The surface that the binder covered on its target, a DUF4440 domain-containing protein from Burkholderiales, was made up of strands, loops and a short stretch of helix. The binder was a 92-residue minibinder, and all structures and binding outcomes described here were computed rather than measured.

Target sequence: MTQNPLTPSDSESLLLDLETQRCEAMKRADFARLREILHPGLTHVHAKGQTDDYESYFRAGGTHVDYRQIDRSELKVQVLGSTALMTGRQLLVAVRKDGSGTVRIDSRVMQVWVQEDGQWRQLAFQTTPLEMSITQET

Starting binder: SNMTPKEKRRAELKAKIKKNTRILKAKIEQVKEQAPQLGDEVPKYEAMLAEAKELLAEAKANLKAGNLDEAAKLKKKALKILQKVSDEITNY

Predicted structure:
């Protein structure tokens, strides 16, 4: 933590770091870390509209791909007490484990974070795809 | 290589049919895992995968019979079904 009157709020900086950690955990398949970052009340809406809760997210909510690339940009955080809204862009490249293809998705993303007992966790995640393409591997 | 063009095509096609069969098996298991989320659409995907299975069986039979054009056509049709299932059910 730095002491600078022009720096962003400590909650905003922490949430941006948590989002980086979440993306890195997805790329590493670090499910233990993901379970810590995600709130047990999770609602995760996937690019095609399928919705997972915490239990189904870890059963099948991204377990059929390897995340090659997750790039976040244009992140904006609005902290409202113990709740925060995060918006921005995401470029995702995911390789299907069955060999049926590689998917590239450019999206706008909205996320909700909540703080409980001093810990921020992601409560909600939803994307709106701007462009989605599949490169087949024959 | 010592292989003729037809022998090379047969070997390549055999490998592609084998790969598509592995994709089929993976999609069957994925539909089972996602069945609660897929809900009333499960029978649709099961029917699509059953069709792909029949096409791959027919492609294998044509490969054995030396009917390489027909085997390739059937394999391609099966792959399109498998890709459509993957596109509709795989989450990111």
């Amino acid at each position: 933590m730095t002491q600078n009157p022009l720096t962003p709020s400590d909650s905003e900086s922490l949430l941006l770091d948590l989002e980086t950690q979440r993306c890195e955990a997805m790329k590493r398949a670090d499910f233990a870390r993901l379970r810590e970052i995600l709130h047990p009340g999770l609602t995760h809406v996937h690019a095609k509209g399928q919705t997972d809760d915490y239990e189904s997210y870890f059963r099948a909510g991204g377990t059929h791909v390897d995340y090659r690339q997750i790039d976040r940009s244009e992140l904006k955080v609005q902290v409202l007490g113990s709740t925060a809204l995060m918006t921005g862009r995401q470029l995702l490249v995911a390789v299907r484990k069955d060999g049926s293809g590689t998917v590239r998705i450019d999206s706008r993303v909205m996320q909700v974070w909540v703080q409980e007992d001093g810990q921020w966790r992601q409560l909600a995640f939803q994307t709106t795809p701007l462009e989605m393409s599949i490169t087949q591997e024959t | 290589s010592n292989m003729t063009p037809k022998e090379k095509r047969r070997a390549e096609l055999k490998a592609k049919i084998k790969k598509n069969t592995r994709i089929l098996k993976a999609k069957i298991e994925q539909v089972k895992e996602q069945a609660p989320q897929l809900g009333d659409e499960v029978p649709k995907y099961e029917a699509m995968l059953a069709e792909a299975k029949e096409l791959l069986a027919e492609a294998k039979a044509n490969l054995k019979a030396g009917n390489l054009d027909e085997a390739a056509k059937l394999k391609k049709k099966a792959l399109k079904i498998l890709q459509k299932v993957s596109d509709e059910i795989t989450n990111y």

The binder met the target through its first and third helices and its terminal loop. Each design was made from the best one so far, termed the parent. Substituted positions always belong to the binder, and their contact partners to the target.

The first design had serine in place of Glu33, which hydrogen-bonded to His64 and made a backbone hydrogen bond with Arg59, and phenylalanine in place of Ile89, which grazed Gln50. Relative to the parent, the pair greatly weakened the predicted association. No reliable bound arrangement emerged, so contacts could not explain the loss.

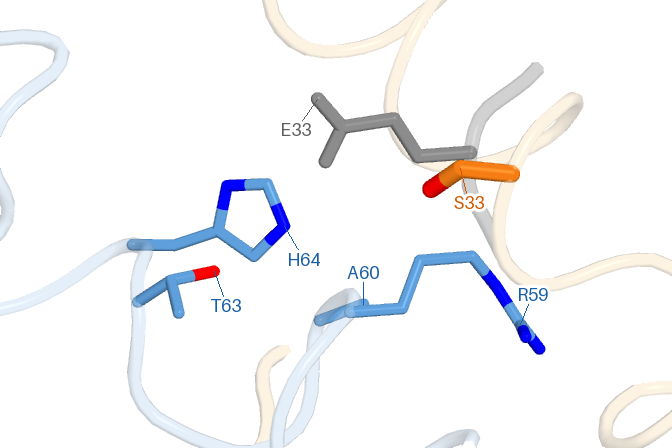
Serine in place of Glu33 near target Arg59 and His64, with the old side chain gray, the new one orange and target residues blue. Here and below, any dashes link polar atoms that lie close in one sampled model; the discussion ignores those that don't recur across predictions.

The next design had methionine in place of Ile23, which lay against Asp98 and Ser100, and proline in place of Asn91, which touched His46 and hydrogen-bonded to Gln50. It was predicted to bind more strongly and became the parent. Met23 kept the same partners, while Pro91 rested on His46 and Gly61. Binder residues Ser86, Asp87 and Ile89 gained hydrogen bonds, and Gln34 lost one. Proline may have stiffened the terminal loop, although neither substitution was tested alone.

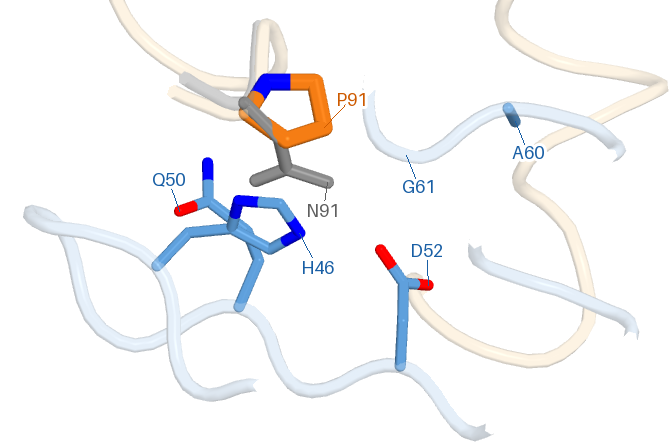
Proline in place of Asn91, near target His46, Gln50 and Gly61.

Glutamine in place of Met23, which touched Asp98 and Ser100, accompanied leucine in place of Tyr92, which sat among Val65, Ala94, Val103, Ile105 and Met132 and hydrogen-bonded to Arg96. Modelled binding was weaker than the parent's. Gln23 hydrogen-bonded to Glu137 and the Asp98 backbone. The leucine retained Val103 and Ile105 but lost the Arg96 bond, and probably filled this hydrophobic patch less fully.

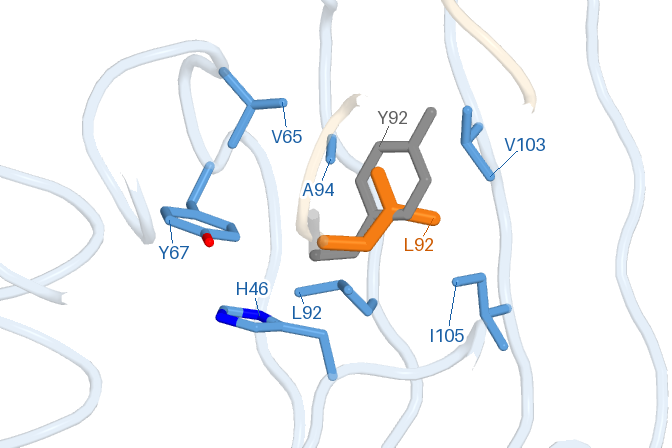
Leucine in place of Tyr92, near target Val65, Val103 and Ile105.

Glutamate was then put in place of Gln37, a first-helix residue hydrogen-bonded to Arg59. This single substitution improved predicted binding and was carried forward. Glu37 formed a salt bridge with Arg59 and leaned on Ser56, gains that apparently outweighed repulsion from the target's nearby Asp52 and Glu55.

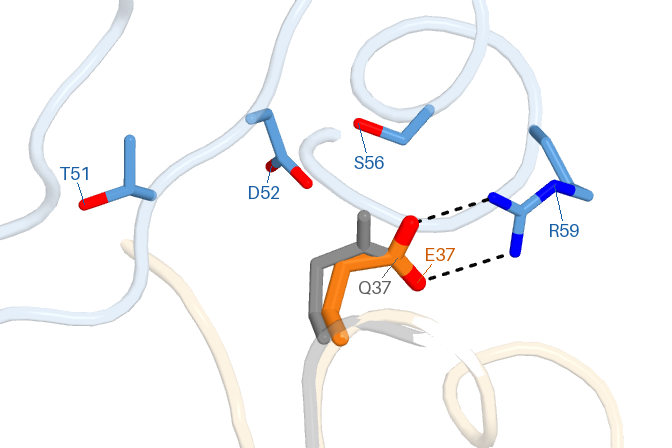
Glutamate in place of Gln37, near target Asp52, Ser56 and Arg59.

Lysine in place of Glu33, the partner of Arg59 and His64, was combined with leucine in place of Pro91, which touched His46 and Gly61. Carrying both, the binder was expected to bind far worse than the parent. Leu91 kept those contacts and added Gln50, whereas Lys33 lost the His64 bond. A positive charge beside Arg59, or a looser terminal loop, may also have contributed.

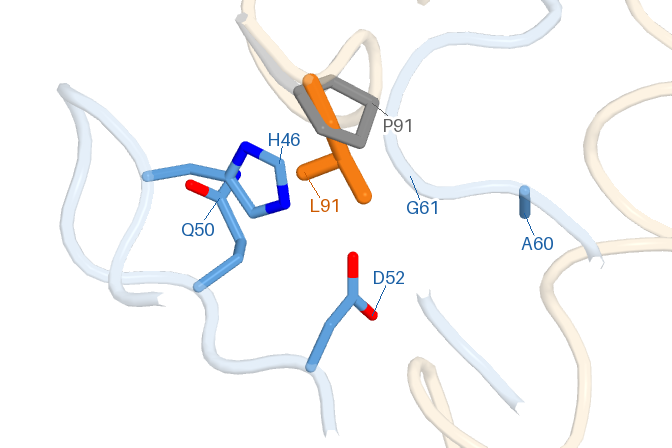
Leucine in place of Pro91, near target His46, Gln50 and Gly61.

In the first helix, histidine in place of Ala26, which only brushed Asp98, was paired with threonine in place of Gln30, which rested on His64. Together they weakened the computed association. His26 settled against Asp98 and Thr30 still met His64, so the contacts offered no clear cause, although threonine generally suits helices poorly.

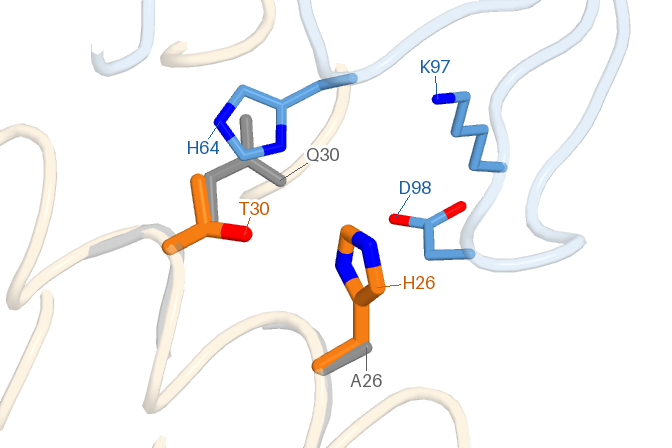
Histidine in place of Ala26 and threonine in place of Gln30, near target His64 and Asp98.

Another design had alanine in place of Glu33, which bonded to Arg59 and His64, and tyrosine in place of Ser86, a third-helix residue that touched Arg96 and hydrogen-bonded to Asp98 and Ser100. It was predicted to bind much more weakly than the parent. The binder could not be placed with confidence, leaving the new contacts and the cause unknown.

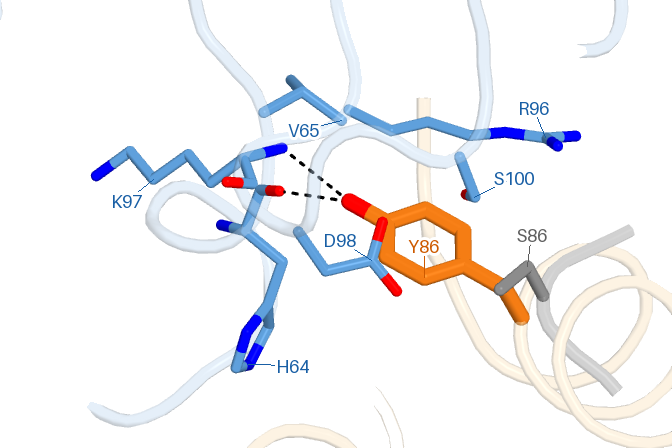
Tyrosine in place of Ser86, near target Arg96, Asp98 and Ser100.

Glutamine in place of Glu37 came with threonine in place of Asp87, the original acids forming salt bridges with Arg59 and Arg96, respectively. Predicted binding to the target fell below the parent's. Gln37 retained only Ser56, while Thr87 hydrogen-bonded to Arg96 but gave up contacts with Lys48 and Ile134. Given the earlier result at position 37, the missing Arg59 bridge probably accounted for part of the decline.

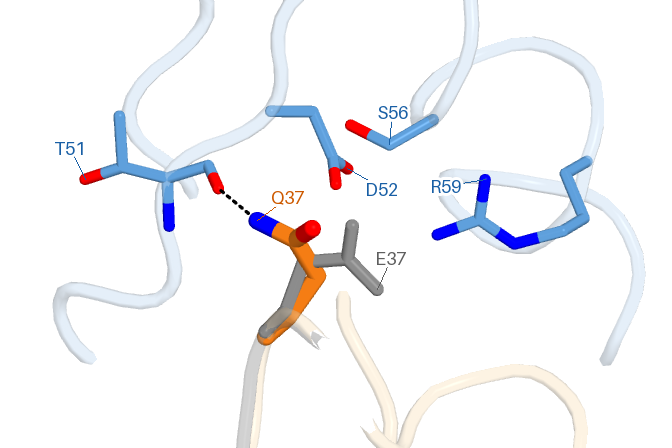
Glutamine in place of Glu37, near target Ser56 and Arg59.

Valine in place of Met23, which contacted Asp98 and Ser100, was joined by phenylalanine in place of Tyr92, which occupied the hydrophobic patch and bonded to Arg96. The substitutions weakened modelled binding. Val23 scarcely reached its partners, and binder Ser86 lost its bond to Asp98. Phe92 stayed in the patch without bonding to Arg96, so either the missing hydroxyl or the shorter residue at 23 could have mattered.

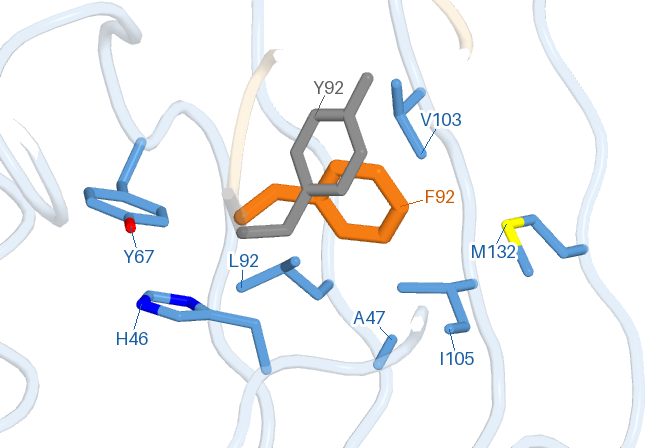
Phenylalanine in place of Tyr92, near target Val103, Ile105 and Met132.

The third helix next received leucine in place of Gln83, which lay against Gln136, and asparagine in place of Asp87, which engaged Lys48, Arg96 and Ile134. With these, the binder was predicted to bind better, and it became the parent. Leu83 spanned Ser100, Gln136 and Glu137, Asn87 hydrogen-bonded to Arg96 and Gln136, and binder Lys19 reached Glu137. Broader packing and hydrogen bonding plausibly compensated for the lost Arg96 salt bridge.

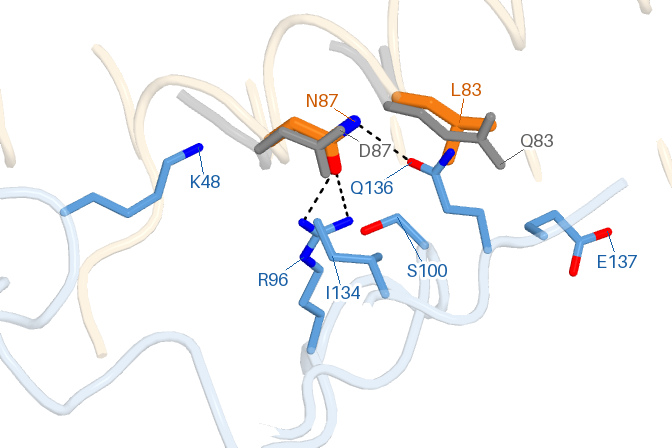
Leucine in place of Gln83 and asparagine in place of Asp87, near target Arg96, Ser100 and Gln136.

Leucine in place of Lys27, which formed a salt bridge with Asp98, was tested with lysine in place of Glu29, which had no persistent partner. Relative to the parent, they strengthened the predicted association, and both were kept. Leu27 still touched Asp98, and Lys29 made no lasting contact. Binder Leu83 lost Glu137, but new hydrogen bonds joined binder Ser86 to Arg96 and binder Thr90 to Gln50, suggesting an indirect benefit from altered seating.

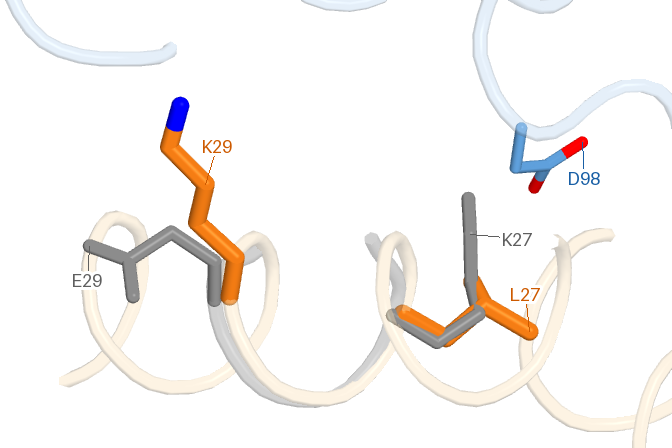
Leucine in place of Lys27 and lysine in place of Glu29, with target Asp98.

The following design had glutamate in place of Ala26, now resting on Asp98, and leucine in place of Glu37, the partner of Ser56 and Arg59. It was computed to bind far more weakly than the parent. Leu37 kept Ser56 but lost the salt bridge, while Glu26 set an acid against Asp98. Both changes were plausibly unfavorable electrostatically.

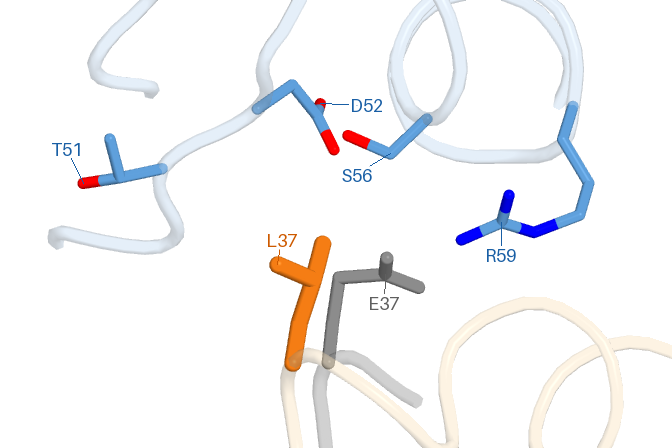
Leucine in place of Glu37, near target Ser56 and Arg59.

At the end of the third helix, leucine in place of Glu88, which skimmed Lys48 and Gln50, accompanied tyrosine in place of Ile89, which grazed Gln50. Binding was predicted to be weaker than the parent's. Leu88 found no stable partner, and Tyr89 only brushed Gln50 and His64. Binder Thr90 lost its backbone hydrogen bond with Gln50, perhaps because the adjoining loop shifted.

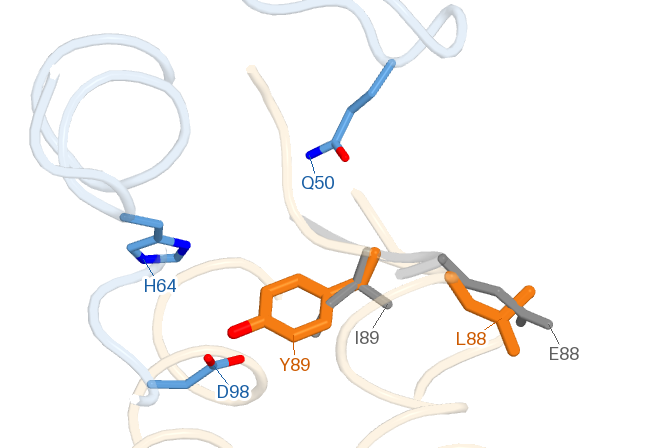
Leucine in place of Glu88 and tyrosine in place of Ile89, near target Gln50 and His64.

Phenylalanine in place of Leu79, which lay against Glu137 and Thr138, was paired with alanine in place of Tyr92, which contacted Lys48, Val65, Val103, Ile105 and Arg96. This sharply weakened predicted binding. Phe79 hardly reached Glu137, and Ala92 made only a backbone hydrogen bond with Arg96. Vacating the hydrophobic patch was a likely cause, although binder Met23, Leu83 and Asn87 also lost contacts.

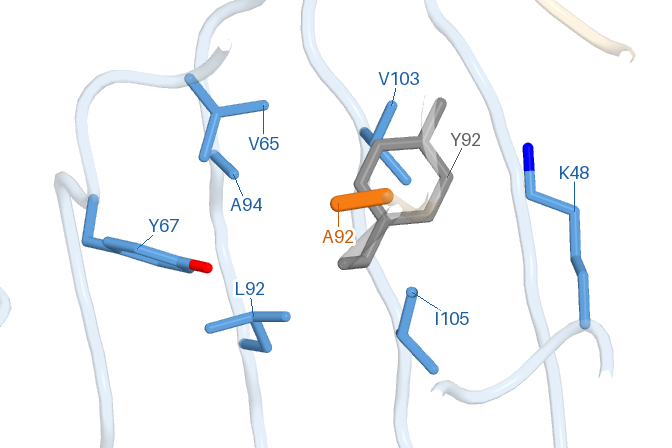
Alanine in place of Tyr92, near target Val65, Val103 and Ile105.

Asparagine in place of Leu27, which touched Asp98, came with tyrosine in place of Glu33, which bonded to Arg59 and His64. Carrying these, the binder was expected to bind much worse than the parent. Asn27 made only marginal contact, and Tyr33 lay against Ala60 without either bond. Those losses, and that of the bond between binder Ser86 and Arg96, may explain the result.

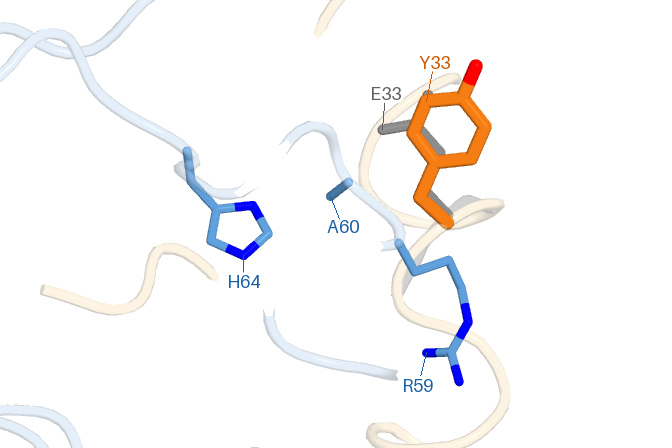
Tyrosine in place of Glu33, near target Arg59, Ala60 and His64.

Lysine in place of Ser86, which hydrogen-bonded to Arg96, Asp98 and Ser100, was combined with leucine in place of Glu88, which skimmed Lys48 and Gln50. Relative to the parent, the modelled association was greatly weakened. Lys86 exchanged its hydrogen bonds for a salt bridge with Asp98, and Leu88 merely grazed Gln50. Binder Ala26 and Leu27 lost their packing against Asp98, suggesting that the long lysine wedged this target loop away.

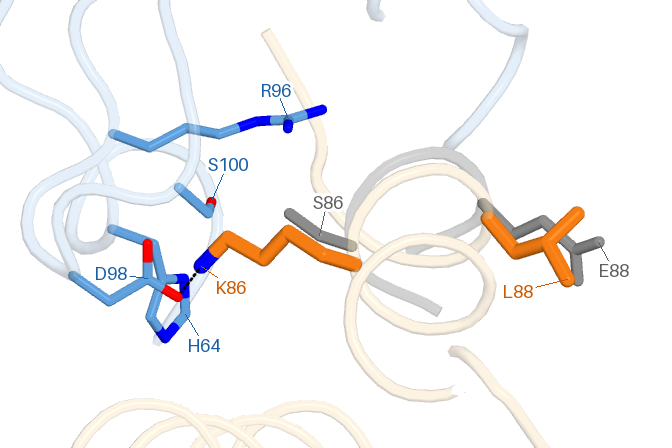
Lysine in place of Ser86 and leucine in place of Glu88, near target Arg96, Asp98 and Ser100.

The best design overall carried Met23, Leu27, Lys29, Glu37, Leu83, Asn87 and Pro91. It was predicted to bind far better than the starting binder, with a confidently modelled interface.

Final binder: SNMTPKEKRRAELKAKIKKNTRMLKALIKQVKEQAPELGDEVPKYEAMLAEAKELLAEAKANLKAGNLDEAAKLKKKALKILLKVSNEITPY

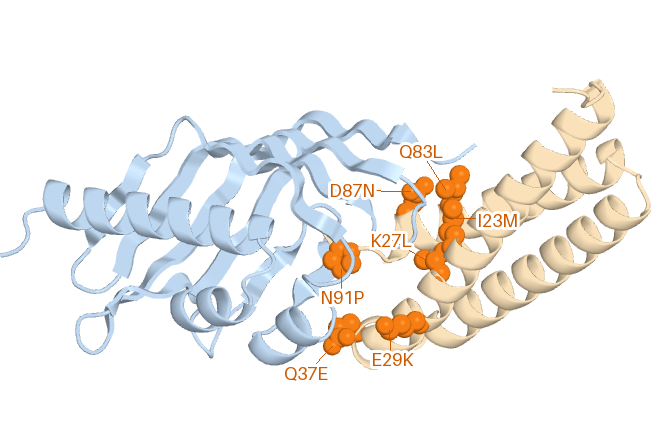
The final complex, with the target pale blue, the binder pale orange and side chains that differ from the start as orange spheres.

Taken together, the predictions favored a binder with tyrosine at 92, covering the target's Val65, Val103 and Ile105 while bonding to Arg96, and a small hydrogen-bonding serine at 86, facing Arg96, Asp98 and Ser100. On the first helix they favored glutamates at 33 and 37, directed toward the target's His64 and Arg59. Methionine at 23, leucines at 27, 79 and 83, asparagine at 87 and proline at 91 supplied surrounding contacts. Only the benefit of Glu37 was isolated, and the other preferences were inferred from paired substitutions. The predictions disfavored designs that replaced either glutamate, enlarged residue 26 or 86, or removed the ring or hydroxyl of Tyr92.